The target is a ribosomal protein eL8/eL30/eS12/Gadd45 domain-containing protein.

Target sequence: MTEEVNPKAYPLAEQALTSKIMTLIQQAVNYKQLRRGANEATKTLNRGLSEFIVMAADAEPIEIILHLPLLCEDKNVPYVFVRSKQALGRACGVSRPIVACSVTIDEGSQLKSQIVSIQQEIERLLV

Starting antibody Fv, numbered sequentially along each chain: VH: QVQLVQSGAEVKKPGASVKVSCKASGYSITKHSLHWVRQAPGQGLEWMGYILPVWGLAKYNEKFKGKATMTSDTSASTAYMELSSLRSDDTAVYYCARRVLRTGAYDYWGQGTTVTVSS VL: DIVMTQSPSTLSASVGDRVTITCKASQSLGTKVAWYQQKPGKAPKLLISDASSLQSGVPSRFSGSGSGTEFTLTISSLQPDDFATYFCQQAKTAQATFGQGTKLEIK

The predicted pose of the binder on its target:
Amino acid sequence: MTEEVNPKAYPLAEQALTSKIMTLIQQAVNYKQLRRGANEATKTLNRGLSEFIVMAADAEPIEIILHLPLLCEDKNVPYVFVRSKQALGRACGVSRPIVACSVTIDEGSQLKSQIVSIQQEIERLLV
Amino acid sequence: QVQLVQSGAEVKKPGASVKVSCKASGYSITKHSLHWVRQAPGQGLEWMGYILPVWGLAKYNEKFKGKATMTSDTSASTAYMELSSLRSDDTAVYYCARRVLRTGAYDYWGQGTTVTVSS
Amino acid sequence: DIVMTQSPSTLSASVGDRVTITCKASQSLGTKVAWYQQKPGKAPKLLISDASSLQSGVPSRFSGSGSGTEFTLTISSLQPDDFATYFCQQAKTAQATFGQGTKLEIK
């Protein structure tokens, strides 16, 4: 049963985009282009190292991660919510829930075309 | 089709306050940050701050902290900026503008609200 | 604070002329620059985003170029409707700063 999503979890990825994001996150772990956790995501944003930010809509309370959308707006970094912190944790390669993560910049990355595709899809959600 | 329509011109005495509205149509205001930019007579453009209506969170240019308060009412598709303790150097045209996240550019602007503060 | 230094402050030109307006940034912006046209009593109008991307509905005689710290707006053949004030904007951060403007006047 899917519970009602927190209206503050905006923008929310629908199922197809969520699957694409989760697949990219799994690959990003293998390419060492993923930082797990809200504190690590904050660091990547402040250092200008983030391609985009993924957050969990079921973070409780959601206010613990809302500084991330503000930082993303400040740094022109795309950001998106997915429904489940448990699913995000699994995509990040850990058994614990993850409320936020950062896909990081790597010049010459084999993932670049997929990252750009997801950035464009997130931007369409925001228009 | 996207439109930002602002409230009408205001004339105020020093020490008063004013609340400028910015009504959005043609898009959901929860999808963009909405920025406020002022232009004093004969001057350039000065960024004042923005609001993220989905969370009701605002960020201010340090110069305007304590002067401006930015709020929104998402059910009315309207953003507000209140200026307090008005002085004659607050005389300006105040614009609201929608920001595109990817480019950082302002693709749509309100028509402007002239606030005149006369002693 | 990212400072945008715009030049010239006033430019006199005739219909049909090619004109160039320059903005220099105090730090690298990549391509995160926008250009605006403003006519007296009107709001700014977006012309160019991302240094060189022409906004829909903007005539093709307008073009933008540059990256890093130096950016230009070019109007290839001035029309009477183009006499206005032009502003550049750093768009790298949400805390936008603008150039002081270039008033394009009829000669």

The structures and outcomes below are all model predictions, and none has been tested experimentally.

## Mutant 1: heavy-chain L101

Grafting L to K at heavy-chain position 101 onto the starting design, our first reference, loosens its predicted grip on the target. In the reference, this CDR-H3 leucine rests against target E73, Y79 and L126. The mutant cannot be placed reliably, so there are no new contacts to compare. Plausibly, a charged tip suits the Y79 and L126 surface poorly, even with an acid nearby. The leucine stays.

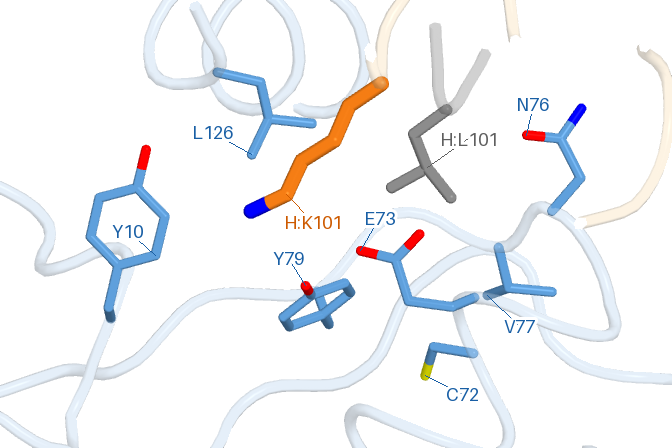
L to K at heavy-chain position 101, with the old side chain in gray, the new one in orange and target residues, including E73, Y79 and L126, in blue. Dashes in these pictures mark polar contacts in a single prediction; the text goes by what most predictions agree on, which may be fewer bonds.

## Mutant 2: heavy-chain L101

As for L to V at heavy-chain position 101, predicted binding suffers. Again the bound arrangement is too uncertain to interpret. Valine is hydrophobic but shorter than leucine and branched closer to the backbone, so reach and shape may matter here as well as greasiness. The reference is unchanged.

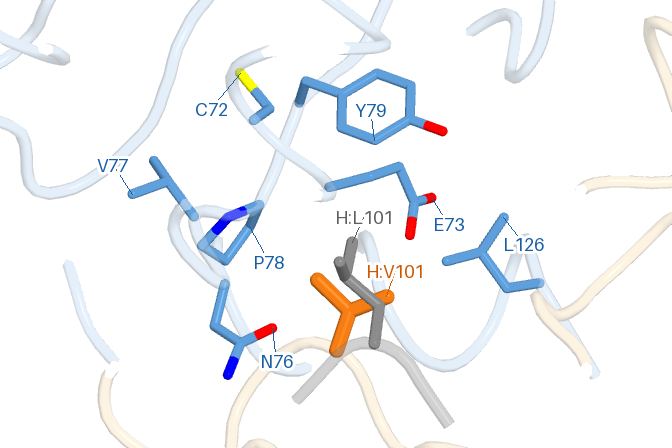
L to V at heavy-chain position 101, with target residues including E73, Y79 and L126.

## Mutant 3: heavy-chain R102

Incorporating R to K at heavy-chain position 102 is expected to leave affinity about the same. The CDR-H3 arginine lies against target E123 and forms a salt bridge with it; lysine keeps the contact without the bridge. Elsewhere, the light-chain K92 backbone gains a hydrogen bond to target N76, while heavy-chain L101 loses touch with target L126. These shifts may roughly cancel, and the mutation is not adopted.

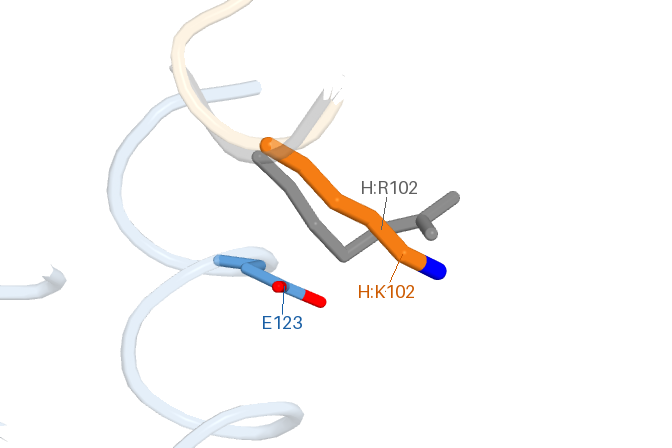
R to K at heavy-chain position 102, with target E123.

## Mutant 4: light-chain A94

With A to S at light-chain position 94, the binder is predicted to hold the target about as firmly. This CDR-L3 alanine touches target D74, and their backbones share a hydrogen bond. Serine preserves both interactions and adds another hydrogen bond to D74, but heavy-chain K59 loses its packing against that aspartate. An extra hydrogen bond often gains little, because it replaces bonds to water. Alanine stays.

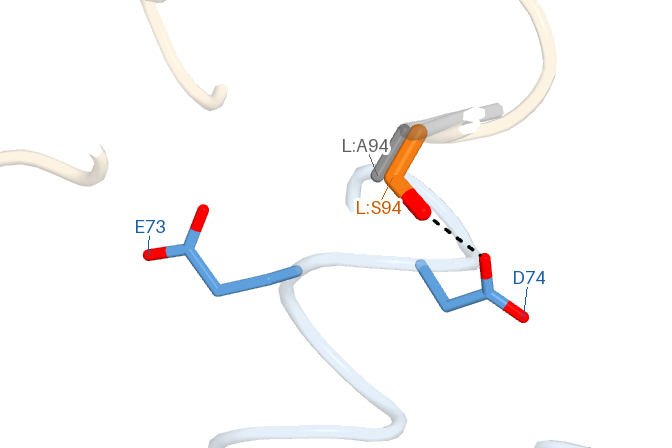
A to S at light-chain position 94, with target E73 and D74.

## Mutant 5: heavy-chain T30

With T to I at heavy-chain position 30 in place, modelled binding is stronger than for the reference. The CDR-H1 threonine only grazes target Y10, whereas isoleucine settles against it. Heavy-chain K31 also picks up target V127, although heavy-chain L101 lets go of target L126. The likely benefit is more nonpolar surface against the tyrosine ring. This mutant becomes the reference.

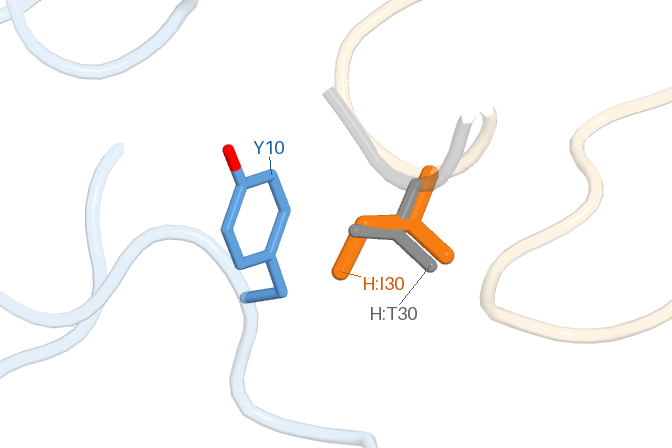
T to I at heavy-chain position 30, with target Y10.

## Mutant 6: light-chain A94

Grafting A to Y at light-chain position 94 onto the reference greatly loosens its predicted grip. No dependable model of the complex emerges, so the contacts cannot tell us why. Since alanine sits backbone to backbone with target D74 and serine is tolerated, a reasonable inference is that an aromatic ring is too bulky for that close approach. The mutation is dropped.

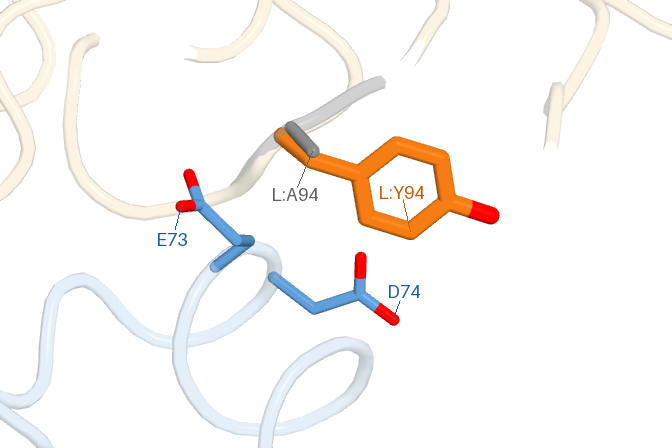
A to Y at light-chain position 94, with target E73 and D74.

## Mutant 7: heavy-chain Y50

In the case of Y to K at heavy-chain position 50, computed binding suffers. The CDR-H2 tyrosine does two jobs on a target helix, covering L70 and hydrogen bonding to D74. Lysine makes a salt bridge to D74 but gives up L70. Heavy-chain I30 also loses target Y10, while heavy-chain L101 regains target L126. The new charge pair apparently fails to pay for the lost packing, and tyrosine stays.

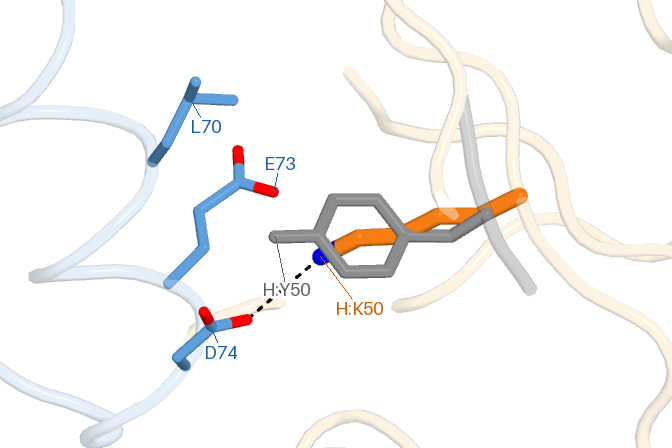
Y to K at heavy-chain position 50, with target L70, E73 and D74.

## Mutant 8: heavy-chain R102

Incorporating R to K at heavy-chain position 102, now alongside heavy-chain I30, is predicted to boost affinity. As before, lysine touches target E123 without arginine's salt bridge, and the light-chain K92 backbone gains a hydrogen bond to target N76.

This time the reference already lacks the contact between heavy-chain L101 and target L126, so the mutation no longer carries that cost. That may explain the difference, and it shows why a neutral mutation can deserve another look in a new background. This mutant becomes the reference.

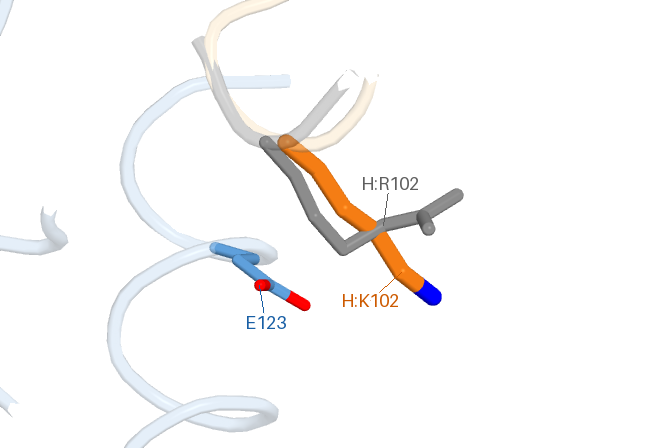
R to K at heavy-chain position 102, shown with target E123.

## Mutant 9: heavy-chain W55

With W to Y at heavy-chain position 55, the binder holds the target more firmly in the model. The CDR-H2 tryptophan nestles among target K8, L66, P69 and Y79 and hydrogen bonds to the K8 backbone. Tyrosine retains the first three packing partners and bonds to the backbone of target Y10 instead. The smaller ring may position its polar group better while still covering most of the patch. The mutation is carried forward.

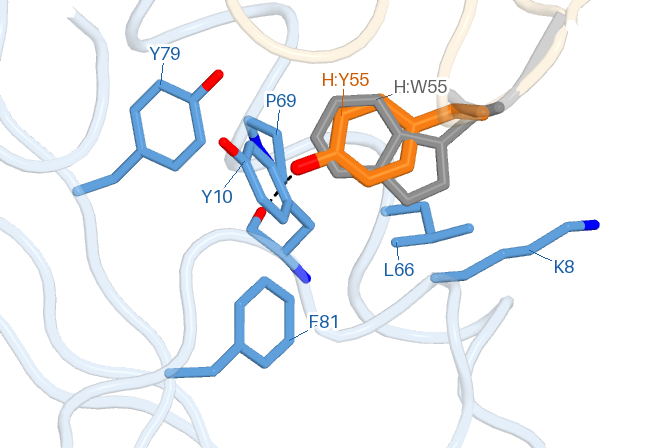
W to Y at heavy-chain position 55, with target residues including K8, Y10, L66, P69 and Y79.

## Mutant 10: heavy-chain Y50

With Y to R at heavy-chain position 50 in place, predicted binding is far weaker than for the reference. By now the tyrosine packs against target L70 and hydrogen bonds to both the L70 backbone and target D74. Arginine keeps the backbone bond and forms a salt bridge with D74, but the L70 packing disappears, as does the bond from heavy-chain S33 to target E73. Together with the lysine result, this suggests that the ring is worth more here than a positive charge. Tyrosine is retained.

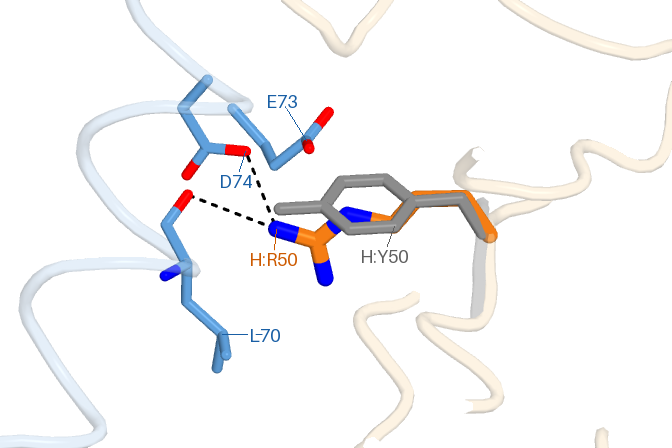
Y to R at heavy-chain position 50, with target L70, E73 and D74.

## Mutant 11: heavy-chain L57

Grafting L to V at heavy-chain position 57 onto the reference loosens its computed grip. Both side chains contact target L70 from CDR-H2, so the contacts alone do not explain the loss. The shorter valine may simply fit less snugly against the helix. Leucine stays.

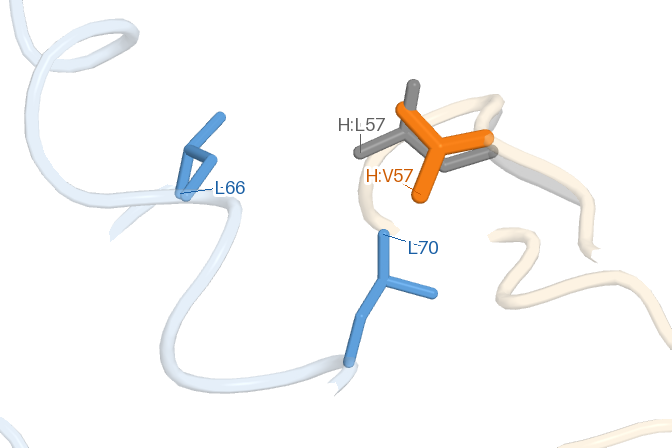
L to V at heavy-chain position 57, with target L66 and L70.

## Mutant 12: heavy-chain L101

As for L to S at heavy-chain position 101, modelled binding suffers. In the current reference, leucine leans on target E73, N76 and Y79; serine touches only target L126. Heavy-chain K31, H32 and S33 all lose hydrogen bonds, to the target's V127 backbone, L126 backbone and E73 respectively. Target E73 does gain packing from heavy-chain Y50 and a salt bridge from heavy-chain R99, but apparently this is not enough. As with lysine and valine, the result points to a need for leucine's nonpolar bulk, and the reference stands.

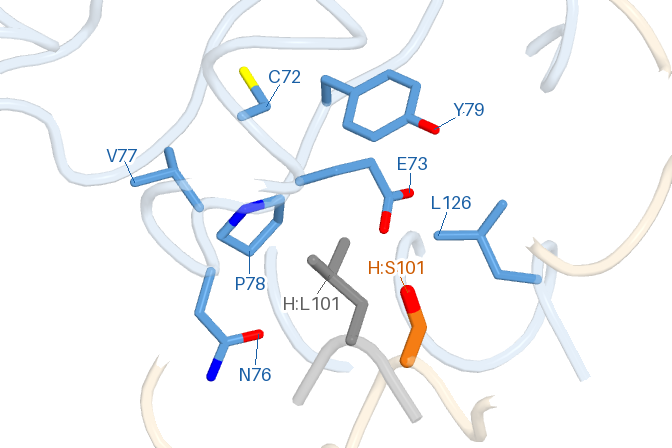
L to S at heavy-chain position 101, with target residues including E73, N76, Y79 and L126.

## Mutant 13: heavy-chain S33

Incorporating S to R at heavy-chain position 33 is expected to boost affinity. The CDR-H1 serine offers just a hydrogen bond to target E73. Arginine lies along E73, forms a salt bridge with it and hydrogen bonds to the backbone of target V127.

Its heavy-chain neighbors adjust too: K31 now uses its own backbone to bond with the V127 backbone, H32 trades its bond to target L126 for packing against V127, and Y50 gains contact with E73. Positive charge probably helps here because it adds reach without sacrificing a large packing group. This mutant becomes the reference.

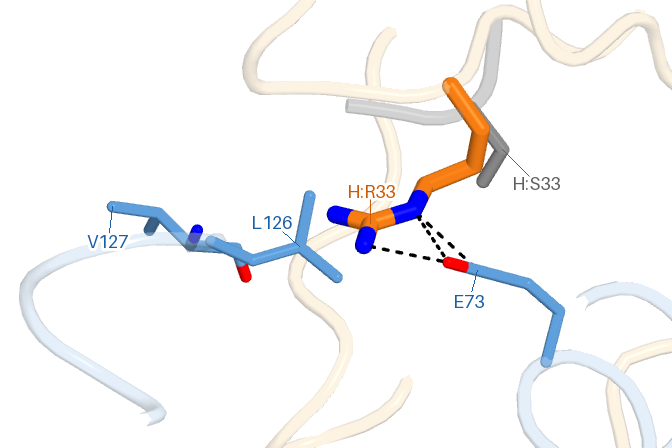
S to R at heavy-chain position 33, with target E73, L126 and V127.

## Mutant 14: heavy-chain R99

With R to I at heavy-chain position 99, the binder is predicted to hold the target much less firmly. The CDR-H3 arginine hydrogen bonds to target N76 and the backbone of target E73. Isoleucine's side chain can make neither bond and scarcely reaches N76. Heavy-chain K31, H32 and R33 also lose contacts with target V127, although R33 shifts onto target L126 and heavy-chain L101 picks up target V77. The arginine seems to anchor a wider network, and it stays.

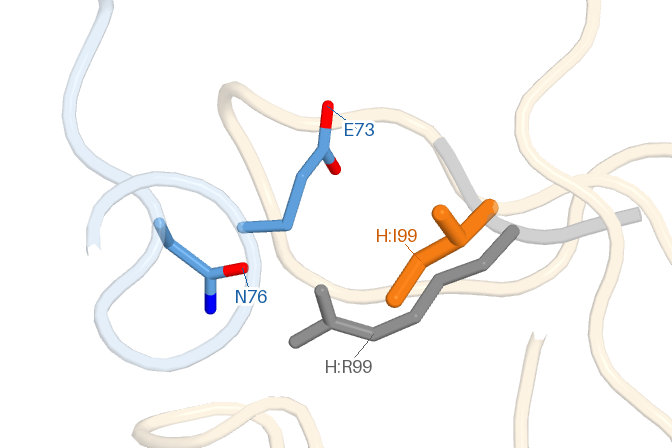
R to I at heavy-chain position 99, with target E73 and N76.

## The resulting design

The best design is mutant 13, predicted to bind far better than the start, with a confidently modelled interface. Its four mutations are all in the heavy chain: T to I at position 30, S to R at position 33, W to Y at position 55 and R to K at position 102.

Final sequence: VH: QVQLVQSGAEVKKPGASVKVSCKASGYSIIKHRLHWVRQAPGQGLEWMGYILPVYGLAKYNEKFKGKATMTSDTSASTAYMELSSLRSDDTAVYYCARRVLKTGAYDYWGQGTTVTVSS VL: DIVMTQSPSTLSASVGDRVTITCKASQSLGTKVAWYQQKPGKAPKLLISDASSLQSGVPSRFSGSGSGTEFTLTISSLQPDDFATYFCQQAKTAQATFGQGTKLEIK

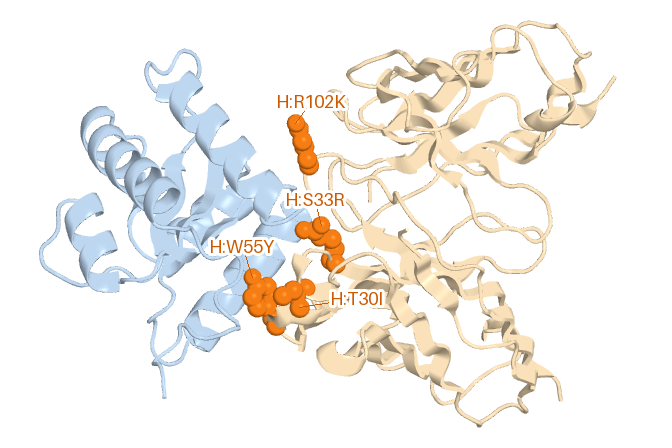
The whole final complex, with the target in pale blue, the binder in pale orange and the side chains that differ from the start as orange spheres.

## What this target wants

The predictions favor a polar network around target E73, D74 and N76. On the heavy chain, that means arginine at 33 to pair with E73, arginine at 99 to donate hydrogen bonds, and tyrosine at 50 to bond with D74 while covering target L70. Heavy-chain K59 and the backbones of light-chain A91, K92 and A94 complete the network, though of these only position 94 is varied, and it favors a small side chain.

Around that center, the models favor well-fitted packing from the heavy chain: isoleucine at 30 against target Y10, tyrosine at 55 among target K8, L66, P69 and Y79, and leucines at 57 and 101. Lysine at heavy-chain 102, beside target E123, helps only in the background carrying heavy-chain I30.

The predictions argue against shortening either leucine, putting lysine at heavy-chain 101, removing the hydrogen bond donors at heavy-chain 99 or crowding light-chain 94. They also disfavor trading the ring at heavy-chain 50 for a salt bridge: even on this acidic helix, added positive charge appears to pay only where packing is preserved.